# Shaping a nanobody against a lipocalin-like protein from Tannerella forsythia

Our target was this lipocalin-like domain-containing protein: MKQQIILWIGALLLLTAAAGCEKKDQASSIEGKWSLIKKQGGFSEEKTFEINEVLCIFYSNGLVEVKTTLSPAPFLSEGTYKYSLTSEKVIIINGKSYEFSINQHQLRLIDNAVSDGDIFEFRKI

Our starting nanobody was this: QVQLVESGGGLVQAGGSLRLSCAASGRTSSIYSMGWFRQAPGKERDIVAAIMWSSGRTYYADSVKGRFTISRDNAKNTVYLQMNSLKPEDTAVYYCNAVQIPRGSPGFSTSWGQGTQVTVSS

A model of the two together, with the target as the first chain:
């Protein structure tokens, strides 16, 4: 009981400190490996993916590597692209603007190049 | 997170009309879009029409443009499909779909109704 309560309080403080401290920390938290788990096309059915079918690896140097064996590629074709965080809610990847939302475990990108664009949900691995 | 209940299906002669309704209940506060898909026997499920919840912007499959109209009542969390000039090839099970983007977390979810049969006889 007390041990689990302390773990919860510690995890909560870490989560609130990370979220409350920052946009810089949120930019840092995108770094790492993310696996696509769901895509909702603007006007198509949701598609789901297994872990490791579509990987995005964000590096601190402003590059993101996309790995996938799927054809056609559900997000970006396999390759390495530039990315930048231009605001609290906007990331640019390969010159295209996405609205994004992130926590320690999930990343959501919404393609705003056209109204009602694709929605992507990734899980951190 | 939402339950979707379709109604309004049935049997109708070619050239006739039907109006489908889909009421969303449960956690409806984060609805992003709603729409209609259909599946005929032996075929894949295909989009028919969709509407963005906030803006009201609509989409129609080419096969139904000019005959079908999607609309919404945000207060009732209900989407409608007015189907006019019905053809035998419109015969299918029609499914309601909702996409939700919850606040406070970076996920999304989709929900489906159980479907309502539309049969258009010649």
């Amino acid at each position: 009981m007390k041990q689990q309560i302390i773990l919860w309080i510690g995890a909560l403080l870490l989560l609130t400190a990370a979220a409350g401290c920052e946009k810089k920390d949120q930019a840092s938290s995108i770094e790492g490996k993310w696996s696509l788990i769901k895509k909702q096309g603007g006007f198509s059915e949701e598609k789901t993916f297994e872990i490791n079918e579509v990987l995005c690896i964000f590096y601190s140097n402003g590059l993101v590597e996309v790995k996938t064996t799927l054809s056609p590629a559900p997000f970006l074709s396999e390759g390495t692209y530039k990315y930048s965080l231009t605001s609290e809610k906007v990331i640019i990847i390969n010159g295209k603007s996405y609205e994004f939302s992130i926590n320690q475990h999930q990343l959501r990108l919404i393609d705003n190049a056209v109204s009602d664009g694709d929605i992507f949900e990734f899980r951190k691995i | 997170q939402v339950q979707l209940v379709e109604s309004g299906g049935g049997l109708v002669q070619a050239g006739g009309s039907l109006r489908l309704s889909c009421a969303a209940s449960g956690r409806t506060s984060s609805i992003y879009s709603m729409g209609w898909f259909r599946q005929a026997p032996g075929k894949e499920r295909d989009i028919v029409a969709a509407i963005m919840w906030s803006s009201g912007r609509t989409y129609y499959a080419d096969s139904v443009k000019g005959r079908f109209t999607i609309s919404r009542d945000n207060a009732k969390n209900t989407v409608y499909l007015q189907m006019n000039s019905l053809k035998p090839e419109d015969t299918a099970v029609y499914y309601c779909n909702a996409v939700q983007i919850p606040r406070g977390s970076p996920g999304f979810s989709t929900s489906w109704g159980q479907g309502t049969q539309v049969t258009v006889s010649s």

The site combined the target's strands with neighboring loops. The binder's CDR3 lay across the strands near the target's Lys38, Arg108 and Ile119, while its framework and CDR2 met the loop carrying the target's Phe43 and Glu45.

Every structure and binding effect here was computed, and none was measured. Numbering runs sequentially along each chain, with no antibody scheme. A script chose the swaps, and each variant was built on and compared with the incumbent, the best design up to that point.

## Tyr59Ile/Val99Pro

With Tyr59Ile/Val99Pro, the binder was predicted to grip the target better. Both positions kept their partners: residue 59 in CDR2 touched the target's Phe43, and residue 99 in CDR3 its Gln40. Elsewhere, the binder's Tyr32 gained packing against the target's Ile110 and a hydrogen bond to the Gly117 backbone, and the binder's Arg57 reached the target's Asp116. Proline may have steadied CDR3, though neither swap was tested alone. Both entered the incumbent.

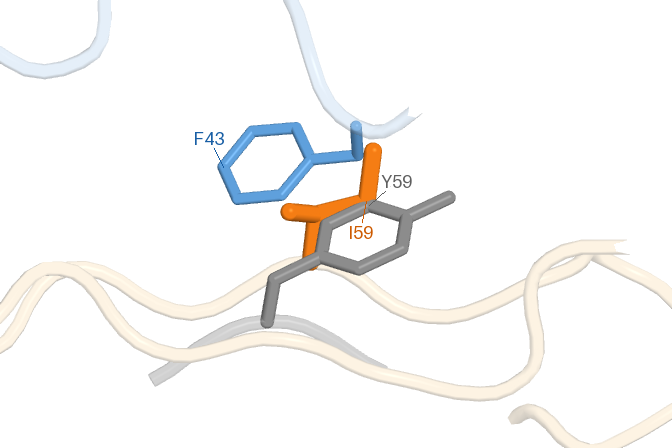
Tyr59Ile beside the target's Phe43, with the old side chain gray, the new one orange and target residues blue. Only one of the repeated predictions is pictured each time, with dashes for its possible hydrogen bonds; the text goes by what most predictions agree on, which may be fewer bonds.

## Tyr32Ser/Arg57Val/Ile59Leu

Put simply, Tyr32Ser/Arg57Val/Ile59Leu made the modelled binder stick far less tightly. No reliable pose emerged, so we could reason only from the old contacts. Serine lacked the CDR1 tyrosine's ring, which had covered the target's Ile110 and Ile119, and valine could not supply Arg57's salt bridge to the target's Asp116. The incumbent stayed.

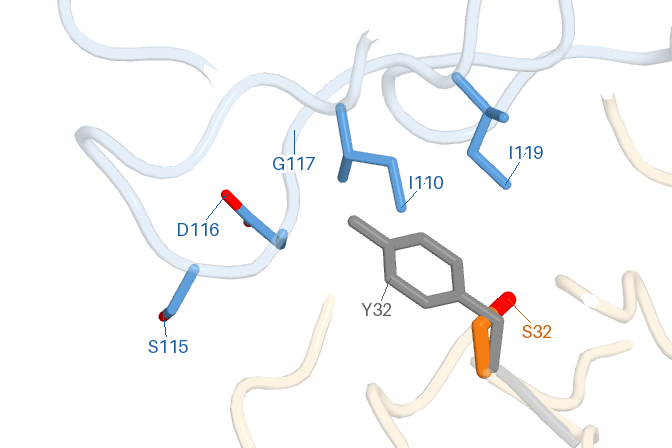
Tyr32Ser, overlaid on the earlier pose, near the target's Ile110, Gly117 and Ile119.

## Ser55Arg/Ser105Pro

Introduced into the incumbent, Ser55Arg/Ser105Pro was a large predicted setback, leaving the docking uncertain. The binder's Ser55 had no lasting target contact, but its Ser105 had hydrogen-bonded through the backbone to the target's Arg108. Proline restricts the backbone and has no amide hydrogen, so it may have upset that arrangement.

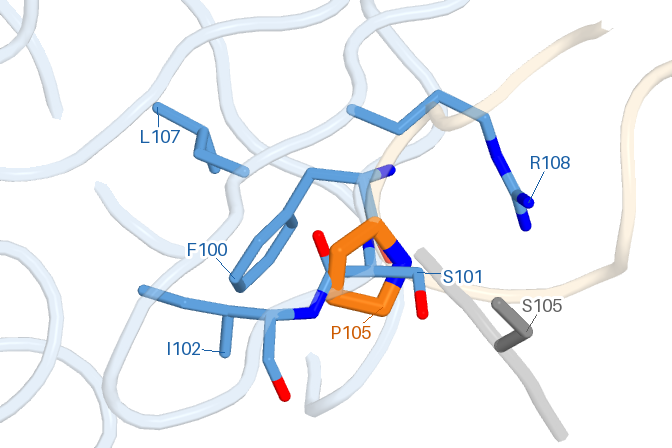
Ser105Pro, overlaid on the earlier pose, near the target's Ser101, Ile102 and Arg108.

## Tyr32Thr/Thr110Ser

The Tyr32Thr/Thr110Ser variant, set against the incumbent, was computed to be a much weaker binder, and it could not be placed with confidence. The binder's Thr110 had hydrogen-bonded to the target's Gln40 and Glu46. Serine retained a hydroxyl, so the loss of Tyr32's ring and reach seemed the likelier cause.

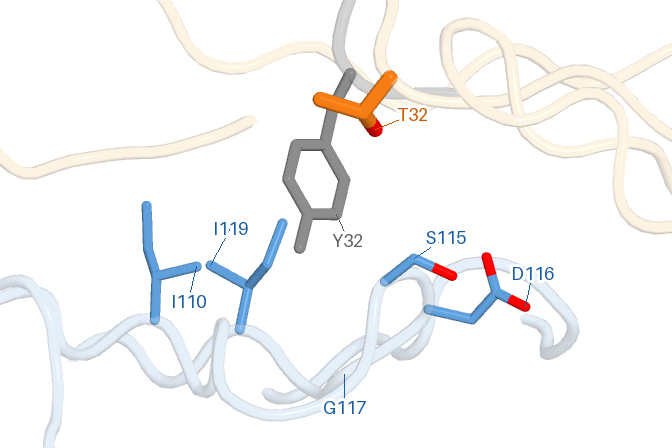
Tyr32Thr near the target's Ile110, Gly117 and Ile119.

## Asn97Thr/Gly107Leu

With Asn97Thr/Gly107Leu, the predicted grip was far worse, and no dependable complex appeared. In CDR3, Asn97 had hydrogen-bonded to the target's Gln40, and the backbone of Gly107 to its Arg108. Threonine might have fallen short, while leucine might have crowded a close backbone approach.

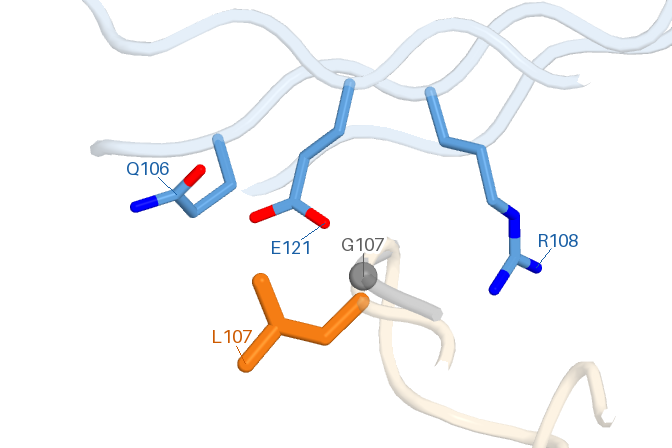
Gly107Leu near the target's Gln106, Arg108 and Glu121.

## Ile101Val/Phe108Lys

Ile101Val/Phe108Lys made the binder stick much less tightly in the model, with no settled pose. The binder's Ile101 had rested against the target's Arg108, Ile110 and Ile119. Its Phe108 had nestled among the target's Lys38, Lys39, Gln40, Glu46, Ile119 and Glu121. Valine shortened one hydrophobic contact, and lysine put a flexible, charged chain in place of a flat ring, plausibly loosening both.

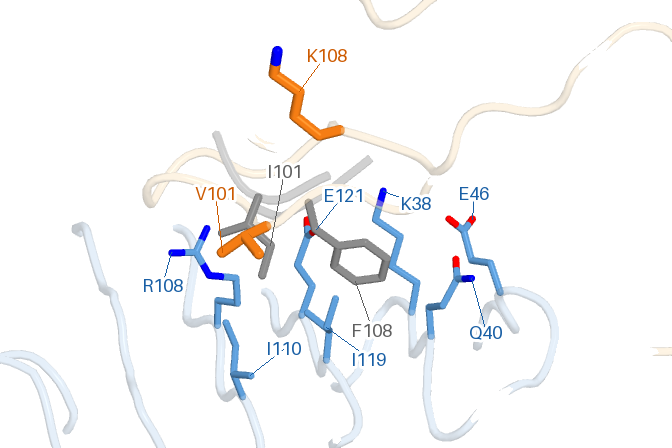
Phe108Lys and Ile101Val, overlaid on the earlier pose, near the target's Lys38, Arg108, Ile119 and Glu121.

## Tyr32Ile/Phe108Met

Tyr32Ile/Phe108Met was a severe setback for predicted binding, again without a trustworthy pose. Both replacements were hydrophobic, but each removed a ring that had touched the target's Ile119, and isoleucine could not hydrogen-bond to the target's Gly117. Greasiness alone was apparently not enough.

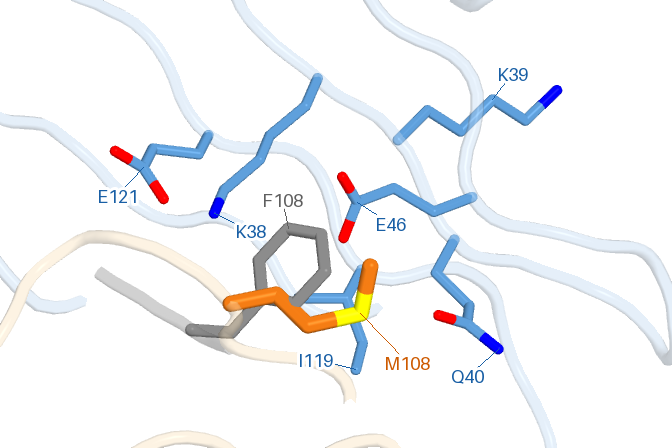
Phe108Met, overlaid on the earlier pose, near the target's Lys38, Gln40, Ile119 and Glu121.

## Ile101Met/Phe108Tyr

The Ile101Met/Phe108Tyr variant was expected to bind far more weakly than the incumbent, and its position was unresolved. Tyrosine kept the ring but added a hydroxyl that may not have fitted. Methionine, meanwhile, gave up the compact branching that had met the target's Ile110 and Ile119. Either could have been responsible.

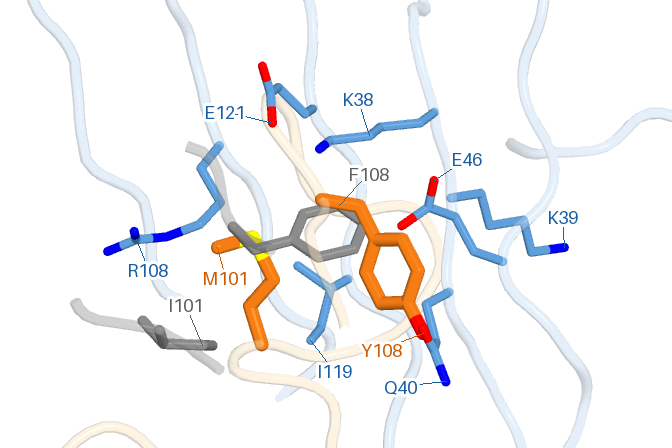
Phe108Tyr and Ile101Met, overlaid on the earlier pose, near the target's Lys38, Arg108, Ile119 and Glu121.

## Ala50Trp/Pro102Gln/Pro106Gln

With Ala50Trp/Pro102Gln/Pro106Gln, the modelled grip was much worse, and no convincing pose remained. The binder's Ala50 had touched the target's Phe43, where tryptophan may have been too bulky. Its Pro102 had only grazed the target's Arg108, whereas its Pro106 had lain against the target's Ser101, Ile102, Asn103 and Gln106. Losing both prolines may also have slackened CDR3.

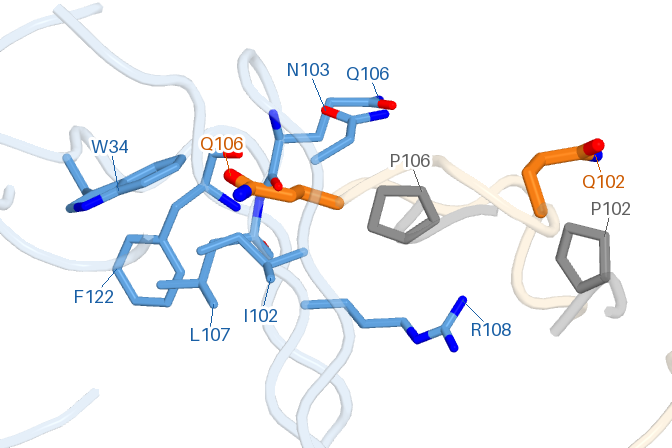
Pro106Gln and Pro102Gln, overlaid on the earlier pose, near the target's Ile102, Asn103, Gln106 and Arg108.

## Ile59Leu/Ser109Arg

Put simply, Ile59Leu/Ser109Arg made predicted binding far looser, with the docking in doubt. Leucine was a modest change beside the target's Phe43. The binder's Ser109 had just brushed the target's Lys38, so arginine may have brought bulk and a like charge too close.

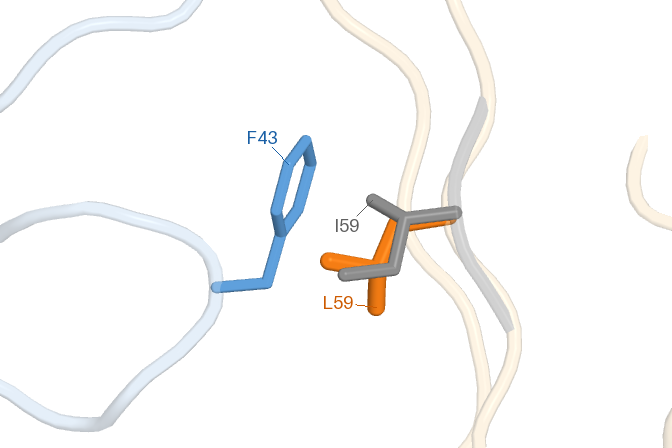
Ile59Leu, overlaid on the earlier pose, beside the target's Phe43.

## Pro106Ser/Phe108Met

Pro106Ser/Phe108Met was a major computed setback and yielded no credible pose. It removed the proline beside the target's Ile102 and the aromatic ring beside its Lys38 and Ile119, probably costing CDR3 packing at both ends of that stretch. The incumbent still carried only Tyr59Ile/Val99Pro.

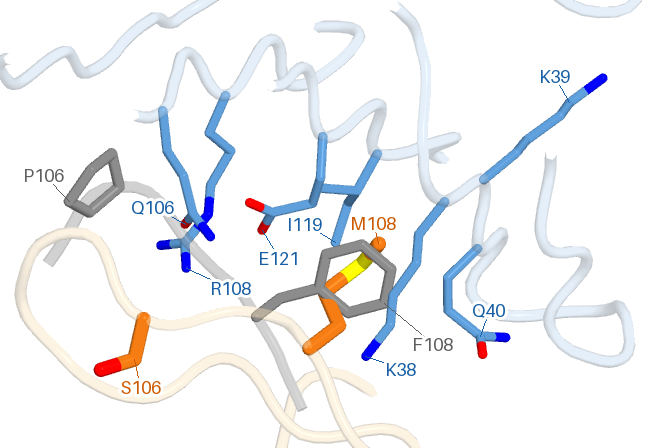
Phe108Met and Pro106Ser near the target's Lys38, Gln106, Ile119 and Glu121.

## Ala50Gly/Ser54Arg/Pro106His

The Ala50Gly/Ser54Arg/Pro106His variant was predicted to be a stronger binder than the incumbent. His106 kept packing against the target's Ile102 and Asn103, lost its Gln106, and hydrogen-bonded to its Ser101 and Ile102 backbone. The binder's Ser105 gained hydrogen bonds to the target's Ser101 and Arg108, although its Arg57 stopped packing against the target's Asp116.

In CDR2, Gly50 only skimmed the target's Gly42 and Phe43, perhaps leaving that loop more room. Residue 54 made no stable target contact before or after. Credit could not be divided, and all three swaps were carried forward.

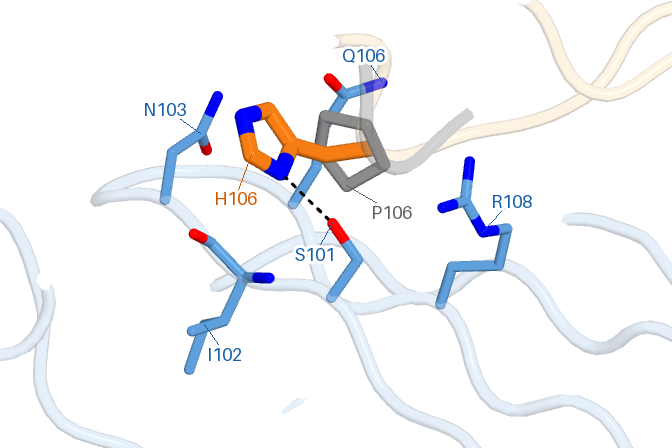
Pro106His near the target's Ser101, Ile102 and Asn103.

## Gly50Trp/His106Asn

With Gly50Trp/His106Asn, the computed grip was far worse. Yet Asn106 kept histidine's contacts and added a hydrogen bond to the target's Asn103, while Trp50 pressed against the target's Gly42 and Phe43. The visible losses lay elsewhere: the binder's Met52 left the target's Phe43, and its Ser105 lost the newly gained bonds. Tryptophan may have wedged the surfaces apart, consistent with its earlier appearance here. The incumbent stood.

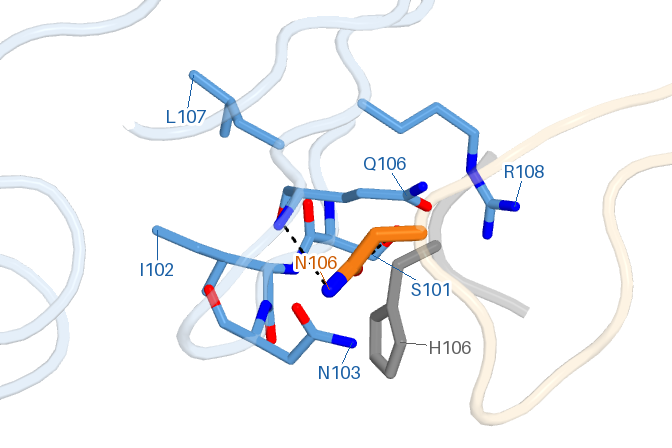
His106Asn near the target's Ser101, Ile102 and Asn103.

## Tyr32Leu/Gly107Arg/Ser109Thr

Tyr32Leu/Gly107Arg/Ser109Thr made the binder stick far less tightly in the prediction, with no clear placement. Leucine could not reproduce Tyr32's hydrogen bond to the target's Gly117. Arginine put a large cation where the binder's Gly107 had met the target's Arg108, inviting crowding and repulsion. Threonine altered only a glancing contact with the target's Lys38.

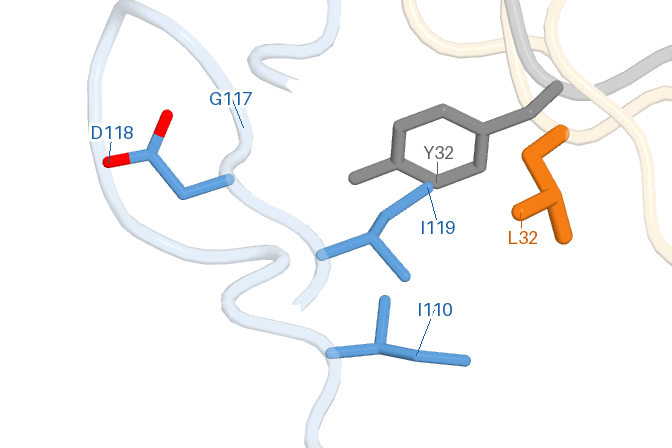
Tyr32Leu near the target's Ile110, Gly117 and Ile119.

## Tyr32Phe/Ile101Met

Introduced into the incumbent, Tyr32Phe/Ile101Met was a large setback for modelled binding. Phe32 preserved the packing against the target's Ile110, Gly117 and Ile119 but lost the hydrogen bond, while Met101 no longer touched Ile119. The binder's Met52 also left the target's Asp116, and its Ser105 shed its added bonds, though its His106 gained packing against the target's Ser101. The tyrosine's hydroxyl, the isoleucine's shape or both seemed to matter.

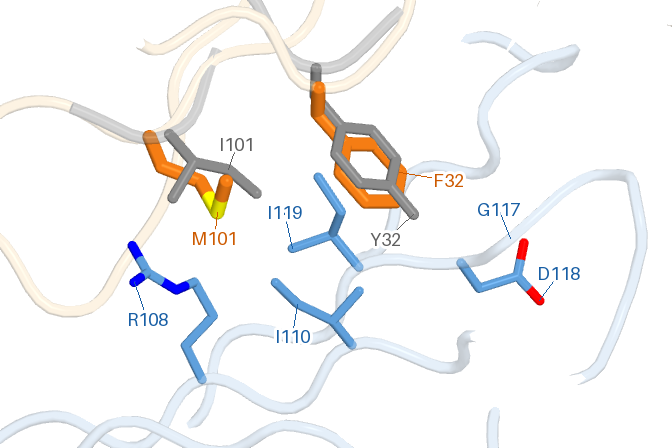
Tyr32Phe and Ile101Met near the target's Arg108, Ile110, Gly117 and Ile119.

## Ser105Tyr/Phe108Tyr

The Ser105Tyr/Phe108Tyr variant was predicted to be much weaker than the incumbent, and it found no secure pose. A large ring replaced the small serine that had bonded to the target's Ser101 and Arg108, and position 108 again gained a hydroxyl near the target's Glu121. Crowding was plausible at either spot.

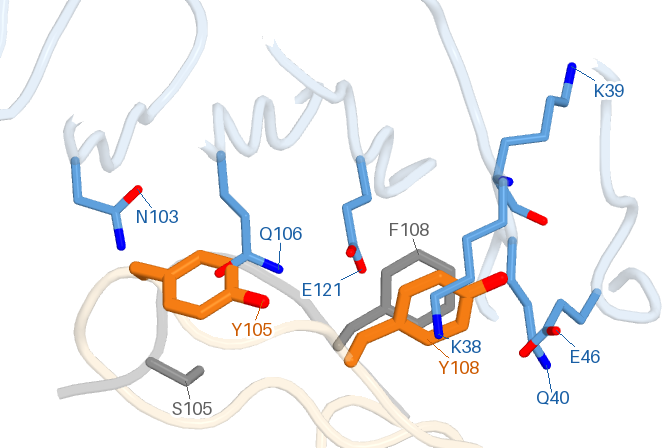
Phe108Tyr and Ser105Tyr, overlaid on the earlier pose, near the target's Lys38, Asn103, Gln106 and Glu121.

## Ile59Tyr/His106Pro

With Ile59Tyr/His106Pro, the binder was predicted to grip better, and both swaps were kept. Each restored a starting residue. Tyr59 still met the target's Phe43, while Pro106 traded histidine's hydrogen bonds for packing along the target's Ser101, Ile102, Asn103 and Gln106. The binder's Tyr32 and Met52 gained contact with the target's Gly42 and Ser115, respectively. Its Ser105 lost the added bonds, and its Phe108 left the target's Glu46.

Shape may have outweighed hydrogen bonding here. The result also reminded us that a swap can ride along in an improved variant without causing the improvement.

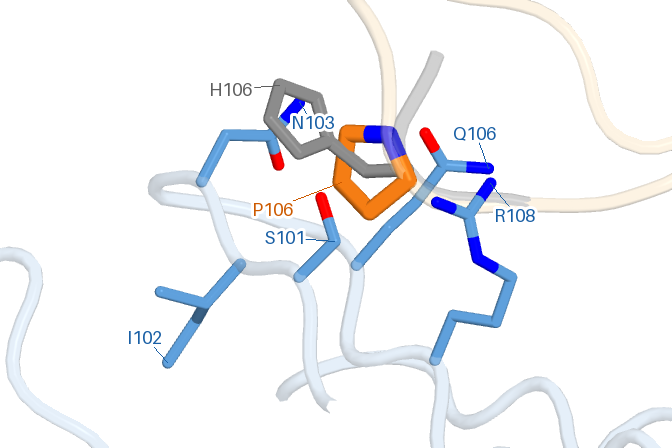
His106Pro near the target's Ser101, Ile102, Asn103 and Gln106.

## The resulting design

That last variant was the best overall: QVQLVESGGGLVQAGGSLRLSCAASGRTSSIYSMGWFRQAPGKERDIVAGIMWRSGRTYYADSVKGRFTISRDNAKNTVYLQMNSLKPEDTAVYYCNAPQIPRGSPGFSTSWGQGTQVTVSS

It differed from the start by Ala50Gly/Ser54Arg/Val99Pro, none tested singly. It was predicted to bind far better, and its interface was modelled with confidence.

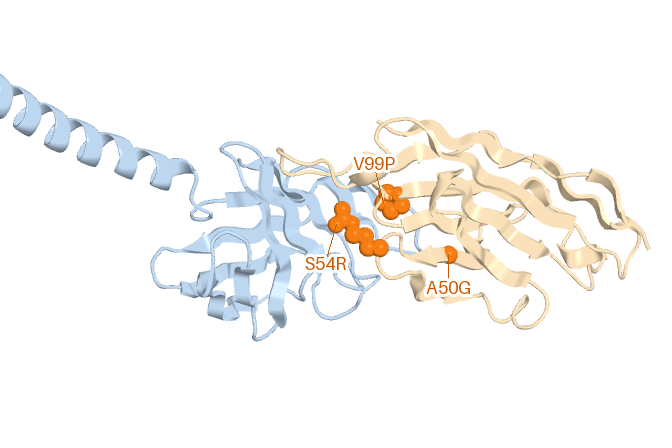
The whole final complex, with the target pale blue, the binder pale orange and the side chains that differ from the start as orange spheres.

## What this target wanted

The predictions favored a CDR3 fitted closely to the strands. The binder's Phe108 supplied a plain aromatic ring and backbone bonds to the target's Lys38 and Glu121. Small residues at 105 and 107 bonded through their backbones to the target's Arg108, with proline, or alternatively histidine, between them. The binder's Asn97 and Thr110 offered polar groups to the target's Gln40, with Pro99 packed alongside.

The target's Ile110 and Ile119 were best served by the binder's branched Ile101 and by its Tyr32, whose hydroxyl could also reach the target's Gly117. Around the target's Phe43, the models favored a small residue at binder position 50 and hydrophobic surface from Ile47, Met52 and Tyr59. The binder's Arg57 bonded to the target's Ser115, while framework residues Phe37, Trp112 and the salt-bridging Arg45 held the target's Glu45.

The predictions argued against replacing the binder's Tyr32, Ile101 or Phe108, even conservatively, against bulk at 50, 105 or 107, and against arginine facing the target's Lys38 or Arg108. Because every variant combined swaps, these remained inferred preferences.